The target is small nuclear ribonucleoprotein Sm D2.

Target sequence: MSRPMEEDAPSKNEEEEFNTGPLSVLMMSVKNNTHVLINCRNNRKLLGRVRAFDRHCNMVLENVREMWTEPGKTGKGKKKAQPVNKDRFISKMFLRGDSVIIVLRNPK

Starting nanobody, numbered sequentially along the chain: EVQLVESGGGLVQPGGSLRLSCAASGFTFSDYLMSWVRQAPGKGLEWVATIFDIIYLTMYVDSVKGRFTISRDNAKKSLYLQMNSLRAEDTAVYYCARGRRDPPYVPIDGDFDHRGQGTLVTVSS

Predicted complex (target, then binder):
């Protein structure tokens, strides 16, 4: 008995999943080399291009701008700390899907 | 402490095959994505292939697709690279590299937290 038809056909089922919902945004990024914005559970935002992904939203990203905020420096008087915006560039990364909150087309 | 030891390099003719191995110790091997990177003489590091801790996902640089196969055996804490149809441009020192496990994401290239000493592959007639 050859391998189950599921292995020869996972692309069919995955294509249907990839044509609906948030996975379609990932598929379009792969196909069109477009950027996506990803909110992660560690309060980081990632702006990058999706090189590859799976149905669990595990993904490989390229040319990523990682963005976050940190508490500002304060220790005098009653002034409130102002948040400081931070970023860094990551050329290629692996992102675990269980840490993704939402994936959006790049609004800018 | 984390150790990665590569083996299996050598001299091979164009069109030949080699299988590289990497023995890992000092960490929970199955929790990490693992990569092969290579350095040709006089060049910088080039990412070759990655096998993720999710075993059904493998990725390759375009120049080796269809010729190289990355695999892992979590029980033996070993990473492998089967290299077929070797070409002169594949001549390099090949390194086993462990990706960082900083949730929720890890850089794939250029920011590995550990790399072995390498094994030399020479493809020459």
């Amino acid at each position: 008995m050859s391998r189950p038809m599921e292995e020869d056909a996972p692309s069919k089922n995955e294509e249907e999943e990839f044509n609906t919902g948030p996975l379609s945004v990932l598929m379009m990024s792969v196909k069109n080399n477009t950027h996506v914005l990803i909110n992660c559970r560690n309060n980081r935002k990632l702006l990058g291009r999706v090189r590859a992904f799976d149905r669990h939203c595990n993904m490989v990203l390229e040319n990523v701008r990682e963005m976050w905020t940190e508490p500002g420096k304060t220790g005098k008087g009653k002034k409130k700390a102002q948040p400081v915006n931070k970023d860094r560039f990551i050329s290629k990364m692996f992102l675990r899907g269980d840490s993704v909150i939402i994936v959006l087309r790049n609004p800018k | 402490e984390v150790q990665l030891v590569e083996s299996g390099g050598g001299l091979v003719q164009p069109g030949g095959s080699l299988r590289l191995s990497c023995a890992a110790s000092g960490f929970t091997f199955s929790d990490y994505l693992m990569s092969w990177v290579r350095q040709a003489p006089g060049k910088g590091l080039e990412w070759v292939a990655t096998i993720f801790d999710i075993i059904y996902l493998t990725m390759y640089v375009d120049s080796v697709k269809g010729r190289f196969t990355i695999s892992r055996d979590n029980a033996k804490k070993s990473l492998y690279l089967q290299m077929n149809s070797l070409r002169a441009e594949d001549t390099a020192v090949y390194y086993c590299a462990r990706g960082r496990r900083d949730p929720p994401y890890v850089p794939i290239d250029g920011d590995f937290d550990h790399r072995g000493q390498g094994t030399l592959v020479t493809v020459s007639s």

All structures and outcomes here are computed predictions, and none comes from a binding measurement.

The first mutant carries tryptophan in place of Phe52, glutamate in place of Leu57 and valine in place of Met59, all in the binder's CDR2. Phe52 rests on target Val60 and Phe94, Leu57 grazes Phe94, and Met59 lies against Val60. The modelled interface deteriorates, and the starting sequence remains the working design. The mutant has no reliable placement on the target. Extra bulk or charge may suit this hydrophobic patch poorly, but the three effects cannot be separated.

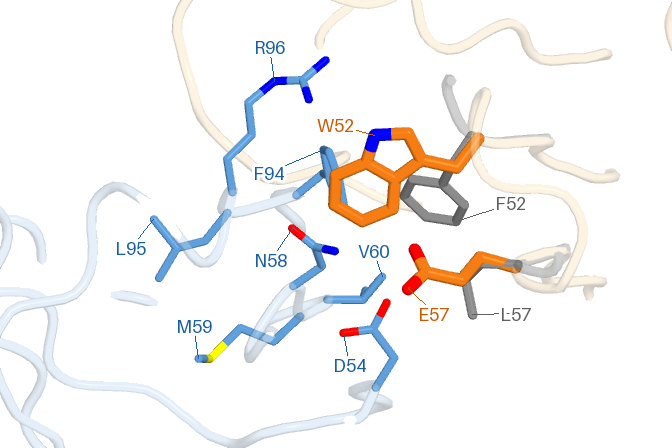
Tryptophan in place of Phe52 and glutamate in place of Leu57, overlaid on the earlier pose, with old side chains in gray, new ones in orange and target residues, including Val60 and Phe94, in blue. Each close-up shows one of several predicted models, with close polar atoms joined by dashes; a bond that most other predictions lack is treated as absent in the text.

Isoleucine in place of Phe52, on its own, removes the ring that sits on target Val60 and Phe94. The modelled interface improves greatly, and this becomes the working design. Ile52 keeps only the Phe94 contact, while binder Leu57 reaches target Ala52 and binder Asp109 forms a salt bridge with target Lys92. A smaller hydrophobic side chain probably lets the surrounding loops settle more comfortably.

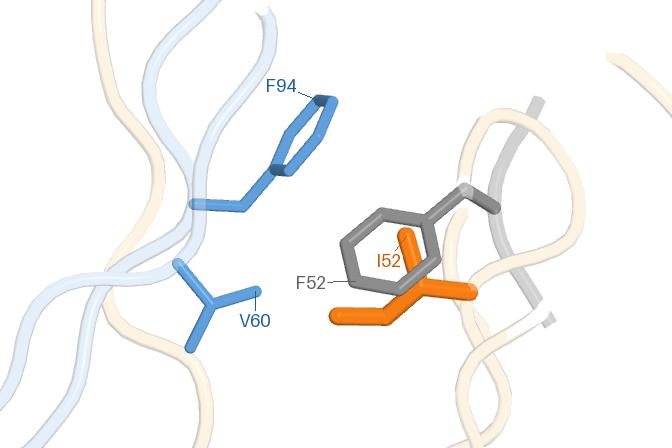
Isoleucine in place of Phe52, beside target Val60 and Phe94.

In CDR3, the next mutant has tryptophan in place of Pro104, leucine in place of Tyr105 and tryptophan in place of Asp109. Pro104 touches target Asn42 and shares a backbone hydrogen bond with Arg96. Tyr105 lies among target Leu46, Met93 and Leu95 and hydrogen-bonds to Glu66, while Asp109 engages target Ser91 and Lys92. The modelled interface deteriorates sharply. No dependable pose emerges, perhaps because the loop cannot accommodate two large rings while losing the tyrosine.

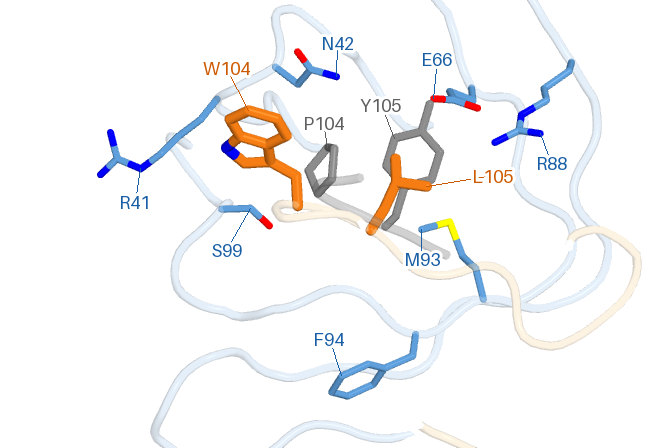
Leucine in place of Tyr105 and tryptophan in place of Pro104, near target Asn42, Glu66 and Met93.

A single mutation follows, isoleucine in place of Tyr105, at the residue that meets target Leu46, Glu66, Met93 and Leu95. The modelled interface holds steady, and the working design keeps tyrosine. Ile105 touches target Arg44, Leu46, Glu66 and Met93 without the hydrogen bond, and binder Leu57 leaves target Ala52. Aliphatic packing apparently can stand in for the ring and its hydroxyl.

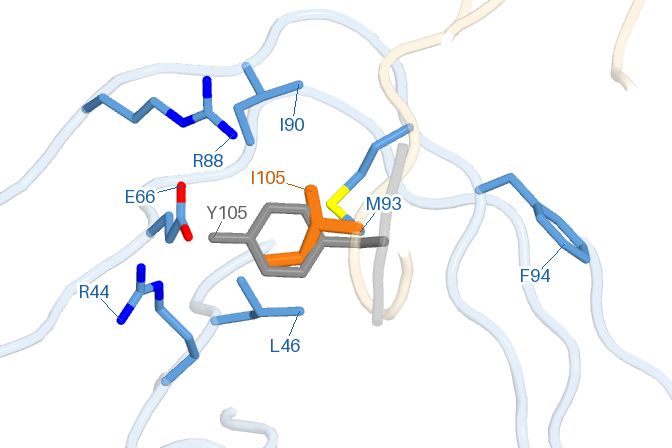
Isoleucine in place of Tyr105, among target Arg44, Leu46, Glu66 and Met93.

Alanine in place of Ile108 is paired with tyrosine in place of Asp109. Ile108 nestles against target Val60, Lys92, Met93 and Phe94, with a backbone hydrogen bond to Lys92, and Asp109 bonds to target Ser91 and Lys92. The result is a large deterioration of the modelled interface. The binder's position becomes uncertain. Alanine is probably too short to fill the isoleucine's space, though the tyrosine may contribute.

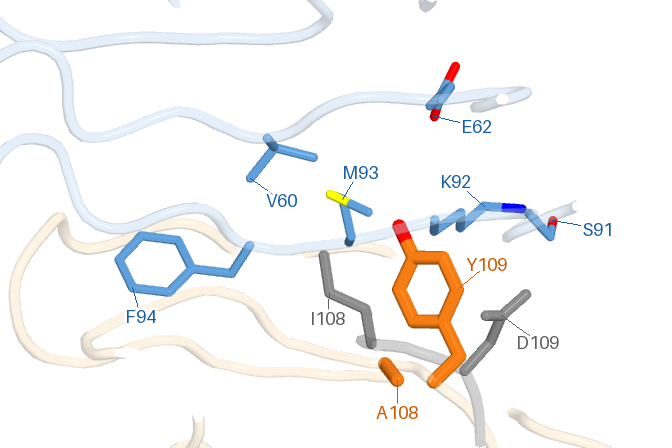
Alanine in place of Ile108 and tyrosine in place of Asp109, overlaid on the earlier pose by target Val60, Ser91, Lys92 and Phe94.

Another mutant combines valine in place of Ile55, glutamate in place of Pro104 and arginine in place of Tyr105. Ile55, in CDR2, covers target Ala52, Asp54, Asn58 and Val60; Pro104 meets target Asn42 and Arg96; Tyr105 occupies the site around target Leu46 and Met93. The modelled interface deteriorates severely. With no trustworthy pose the cause stays open, but a long cation near target Arg44 and reduced CDR2 packing are both plausible.

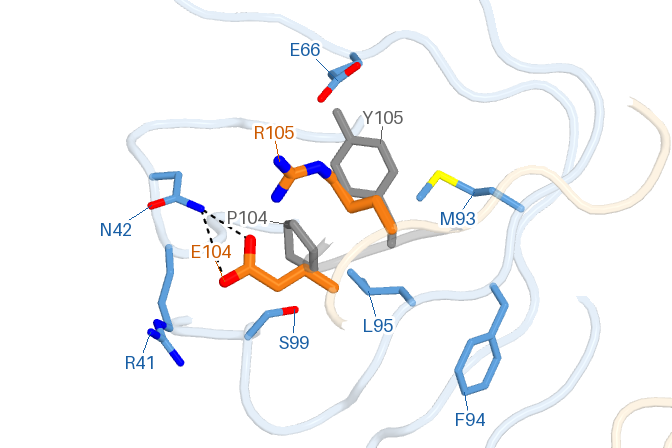
Arginine in place of Tyr105 and glutamate in place of Pro104, near target Asn42, Glu66 and Met93.

Next come histidine in place of Asp53, lysine in place of Pro103 and aspartate in place of Pro107. Asp53 in CDR2 and Pro103 in CDR3 have no consistent target partner, and Pro107 only brushes target Ile90, Lys92 and Met93. The modelled interface improves, so all three enter the working design. His53 lies on target Phe94, and Asp107 touches target Ile90 and forms a salt bridge with Arg88. Binder Ile52 also reaches target Val60. These gains seem to outweigh the like charges of binder Lys103 and target Arg88, along with the contacts that binder Leu57 and Asp109 lose with target Ala52 and Lys92, respectively. No single mutation can be credited.

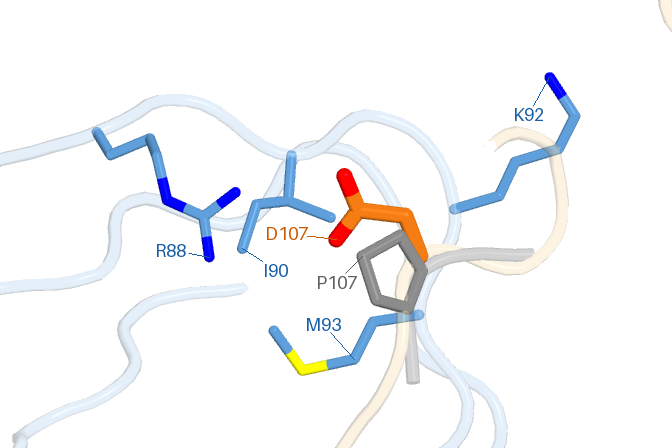
Aspartate in place of Pro107, with target Arg88, Ile90, Lys92 and Met93.

Tyrosine in place of binder Met59 comes with lysine in place of Arg101. The methionine leans on target Val60 and Lys92, while Arg101 in CDR3 makes a backbone hydrogen bond to target Arg96 despite their shared charge. Here the modelled interface deteriorates markedly. Tyr59 keeps both contacts and adds a hydrogen bond to target Glu62, and Lys101 keeps the backbone bond. However, binder Ile55, Asp107 and Ile108 lose their respective links to target Asn58, Arg88 and Val60, which suggests that the rigid ring may displace its neighbours.

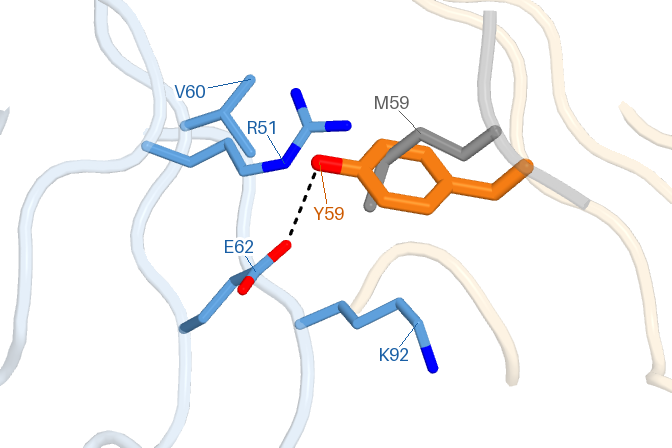
Tyrosine in place of binder Met59, beside target Val60, Glu62 and Lys92.

The following mutant has aspartate in place of Pro104 and proline in place of Val106. The original residues pair backbone to backbone with target Arg96 and Phe94, respectively. A steep deterioration of the modelled interface follows, with no settled pose. Proline lacks an amide hydrogen and restricts the backbone, so at position 106 it probably disrupts pairing with the target strand.

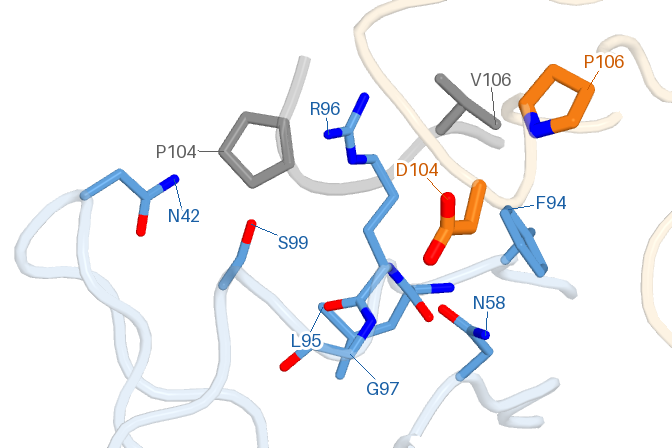
Aspartate in place of Pro104 and proline in place of Val106, overlaid on the earlier pose along target Phe94, Leu95 and Arg96.

Aspartate in place of Pro104 now appears with valine in place of Leu33 and tyrosine in place of Asp109. Leu33 in CDR1 touches target Phe94, Pro104 meets target Asn42 and Arg96, and Asp109 hydrogen-bonds to target Ser91. The modelled interface deteriorates substantially. Val33 still reaches Phe94, Asp104 adds a hydrogen bond to target Ser99, and Tyr109 rests on target Lys92. Binder Ile55 gains contacts, but framework Trp47 loses target Lys92, and binder Ile52 and His53 lose target Val60 and Phe94. Looser central packing may be the cost.

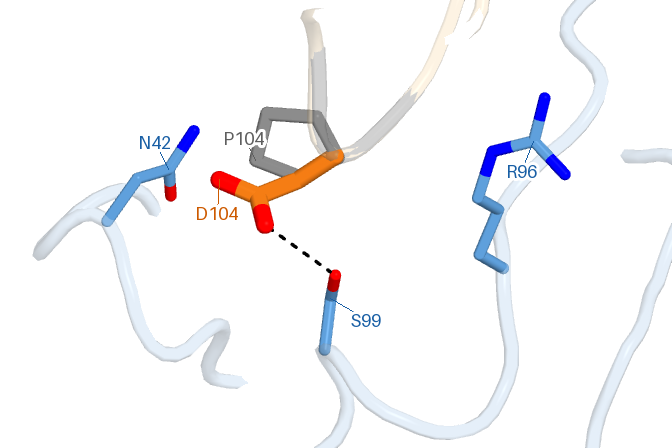
Aspartate in place of Pro104, with target Asn42, Arg96 and Ser99.

Glutamate in place of Pro104 is then tried alone, at the same spot by target Asn42 and Arg96. The modelled interface is essentially unchanged, and proline stays. Glu104 preserves the Asn42 contact and the backbone bond and also touches target Ser99, while binder Asp107 loses its salt bridge. The backbone seems to matter more here than the proline ring.

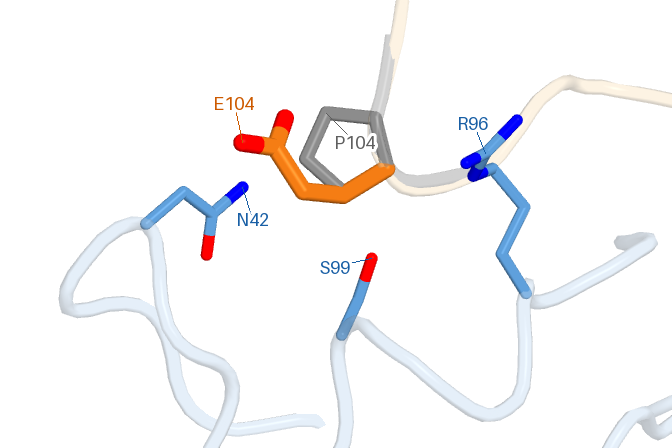
Glutamate in place of Pro104, with target Asn42, Arg96 and Ser99.

Serine in place of Ile55 accompanies glutamate in place of Ile108. Ile55 currently touches target Asn58 and Met59, and Ile108 fills the space between target Val60, Lys92, Met93 and Phe94. The modelled interface deteriorates heavily. The binder shifts, with Ser55 hydrogen-bonding to target Asp54 and Glu108 to target Ser91 and the Lys92 backbone, and CDR2 rearranges its contacts. The new polar bonds apparently do not repay the lost hydrophobic burial.

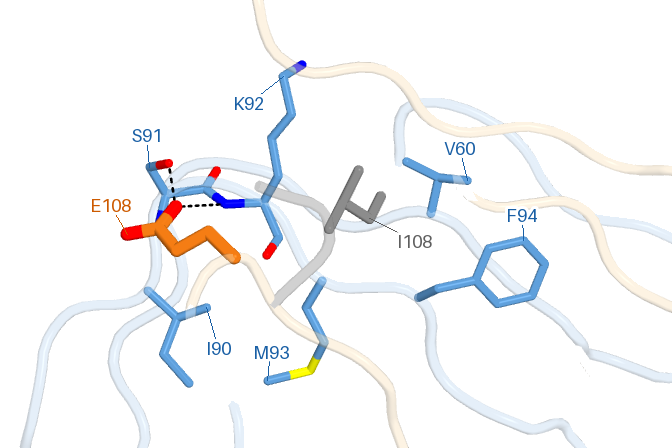
Glutamate in place of Ile108, near target Val60, Ser91, Lys92 and Phe94.

The next pair is proline in place of Tyr56 and glutamate in place of Asp109. Tyr56 in CDR2 skims target Asp8, and Asp109 hydrogen-bonds to target Ser91. This time the modelled interface improves, and both mutations join the working design. Glu109 lies against target Lys92 and forms a salt bridge with it, while binder Asp107 loses its bridge to target Arg88. Pro56 has no lasting target contact. Either glutamate's longer reach or a stiffer CDR2 could be responsible.

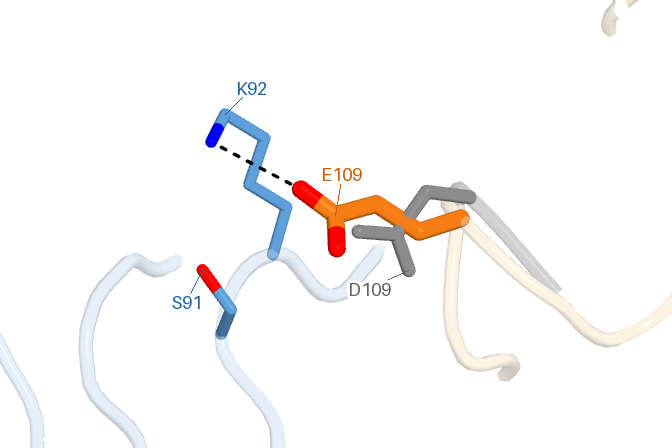
Glutamate in place of Asp109, beside target Ser91 and Lys92.

Asparagine in place of Tyr105 is combined with lysine in place of Ile108. Tyr105 now contacts target Cys40, Leu46, Met93 and Leu95 and hydrogen-bonds to Asn42 and Glu66, while Ile108 remains by target Val60 and Phe94. The modelled interface deteriorates greatly, leaving no credible pose. Burying a charge at position 108 is a likely cause, though this mutant does not isolate it.

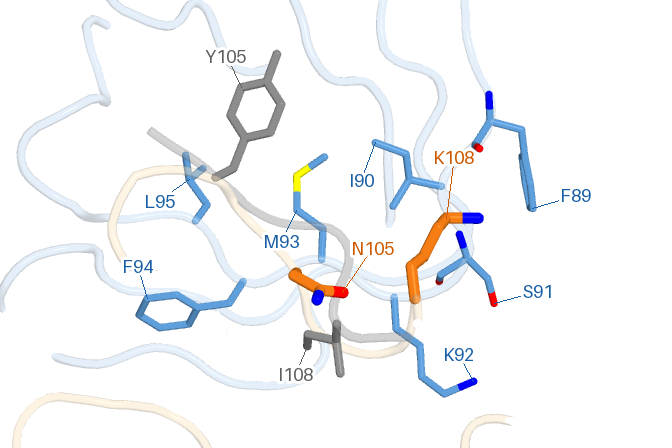
Asparagine in place of Tyr105 and lysine in place of Ile108, overlaid on the earlier pose along target Lys92, Met93 and Phe94.

The same two positions, with the same target partners, then receive leucine in place of Tyr105 and aspartate in place of Ile108. Again the deterioration of the modelled interface is large, and the binder cannot be placed reliably. Since isoleucine is tolerated at 105, suspicion falls mainly on the short, charged aspartate in a hydrophobic site.

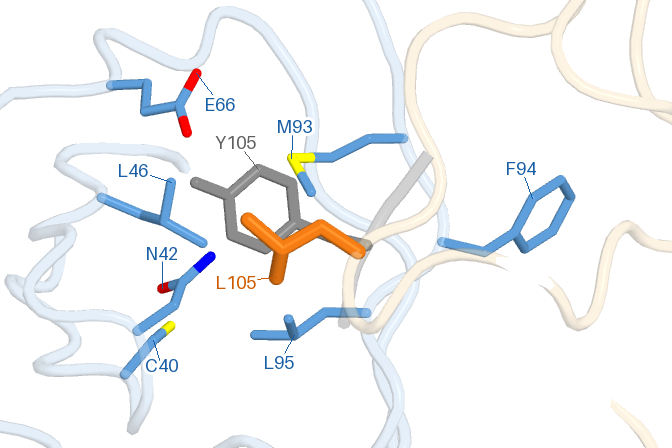
Leucine in place of Tyr105, among target Cys40, Leu46, Glu66 and Met93.

Lysine in place of Glu109 reverses the charge of the residue paired with target Lys92. The modelled interface stays about level, and glutamate is retained. Lys109 still lies against Lys92 and hydrogen-bonds to target Ser91, while binder Met59 loses its Lys92 contact. The salt bridge therefore seems dispensable, possibly because water screens the charges.

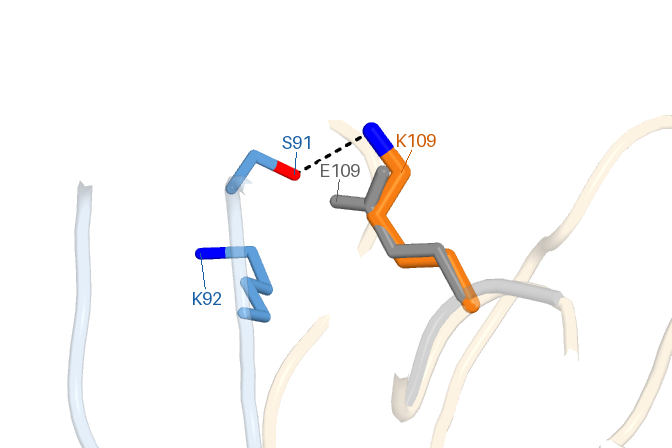
Lysine in place of Glu109, beside target Ser91 and Lys92.

A further mutant has isoleucine in place of Leu33, asparagine in place of Tyr105 and threonine in place of Val106. Leu33 touches target Phe94, Val106 pairs with that residue's backbone, and Tyr105 sits among target Cys40, Leu46, Met93 and Leu95. Little changes in the quality of the modelled interface, and the working design stands. Ile33 and Thr106 preserve the old contacts, and Asn105 retains target Met93 and the hydrogen bonds to Asn42 and Glu66. This tolerance points to Lys108 as the main problem in the earlier asparagine mutant.

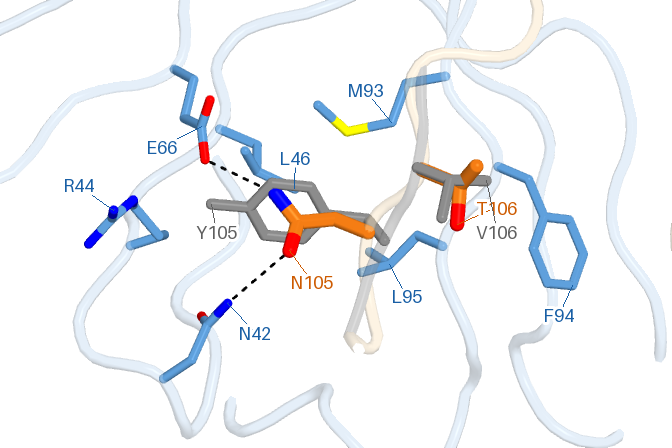
Asparagine in place of Tyr105 and threonine in place of Val106, near target Asn42, Glu66, Met93 and Phe94.

Aspartate in place of Leu33 comes with arginine in place of His53 and phenylalanine in place of Tyr105. Leu33 and His53 both rest on target Phe94, and Tyr105 hydrogen-bonds to target Asn42 and Glu66. The modelled interface deteriorates sharply, and no clear pose remains. Because position 105 can do without its hydroxyl, the two charges introduced beside the Phe94 ring are the likelier cause.

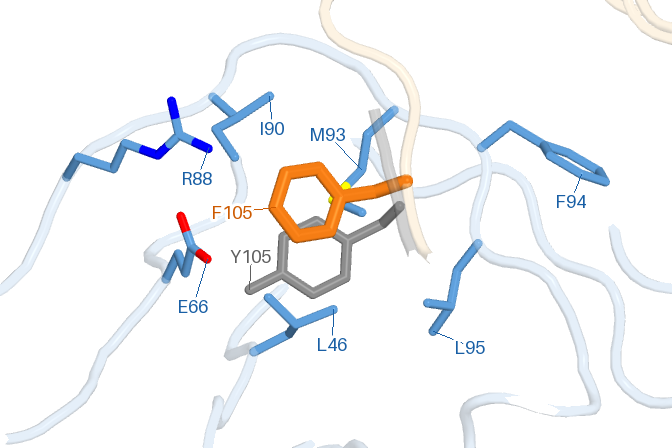
Phenylalanine in place of Tyr105, among target Leu46, Glu66, Met93 and Leu95.

The best design overall carries Ile52, His53, Pro56, Lys103, Asp107 and Glu109. Its modelled interface is greatly improved over the start and is predicted with confidence.

Final sequence: EVQLVESGGGLVQPGGSLRLSCAASGFTFSDYLMSWVRQAPGKGLEWVATIIHIIPLTMYVDSVKGRFTISRDNAKKSLYLQMNSLRAEDTAVYYCARGRRDKPYVDIEGDFDHRGQGTLVTVSS

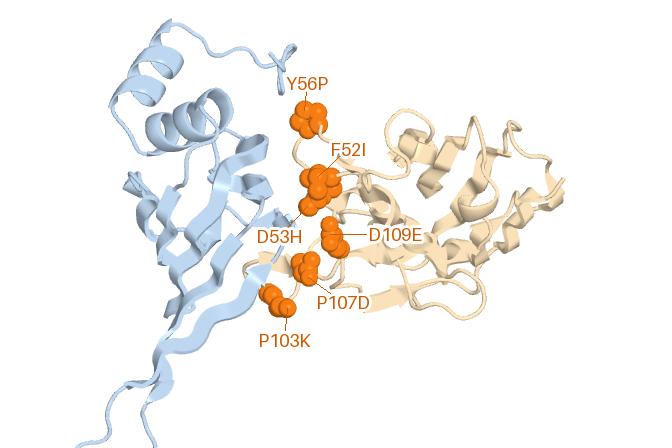
The final complex, with the target in pale blue, the binder in pale orange and side chains that differ from the start as orange spheres.

The predictions favor a binder that covers target Val60 and Phe94 with moderately sized, mostly hydrophobic side chains. Isoleucine over phenylalanine at binder position 52 is the one gain traced to a single mutation. Around it, the preferred models have leucine or isoleucine at 33, along with binder His53, Ile54, Ile55, Leu57 and Met59. Binder Ile108 appears central, since every mutant that replaces it fares far worse, although each also carries another mutation.

The predictions also favor a CDR3 whose backbone at 104, 106 and 108 pairs with target Arg96, Phe94 and Lys92. Several side chains along this loop have some freedom: proline or glutamate at 104, tyrosine, isoleucine or asparagine at 105, valine or threonine at 106, and glutamate or lysine at 109.

Judging from the combined mutants, the choices to avoid are a tiny or charged residue at 108, proline at 106, new charges against target Phe94, and large rings at binder positions 52, 59 and 109. In these models, an added hydrogen bond does not make up for disturbed hydrophobic packing.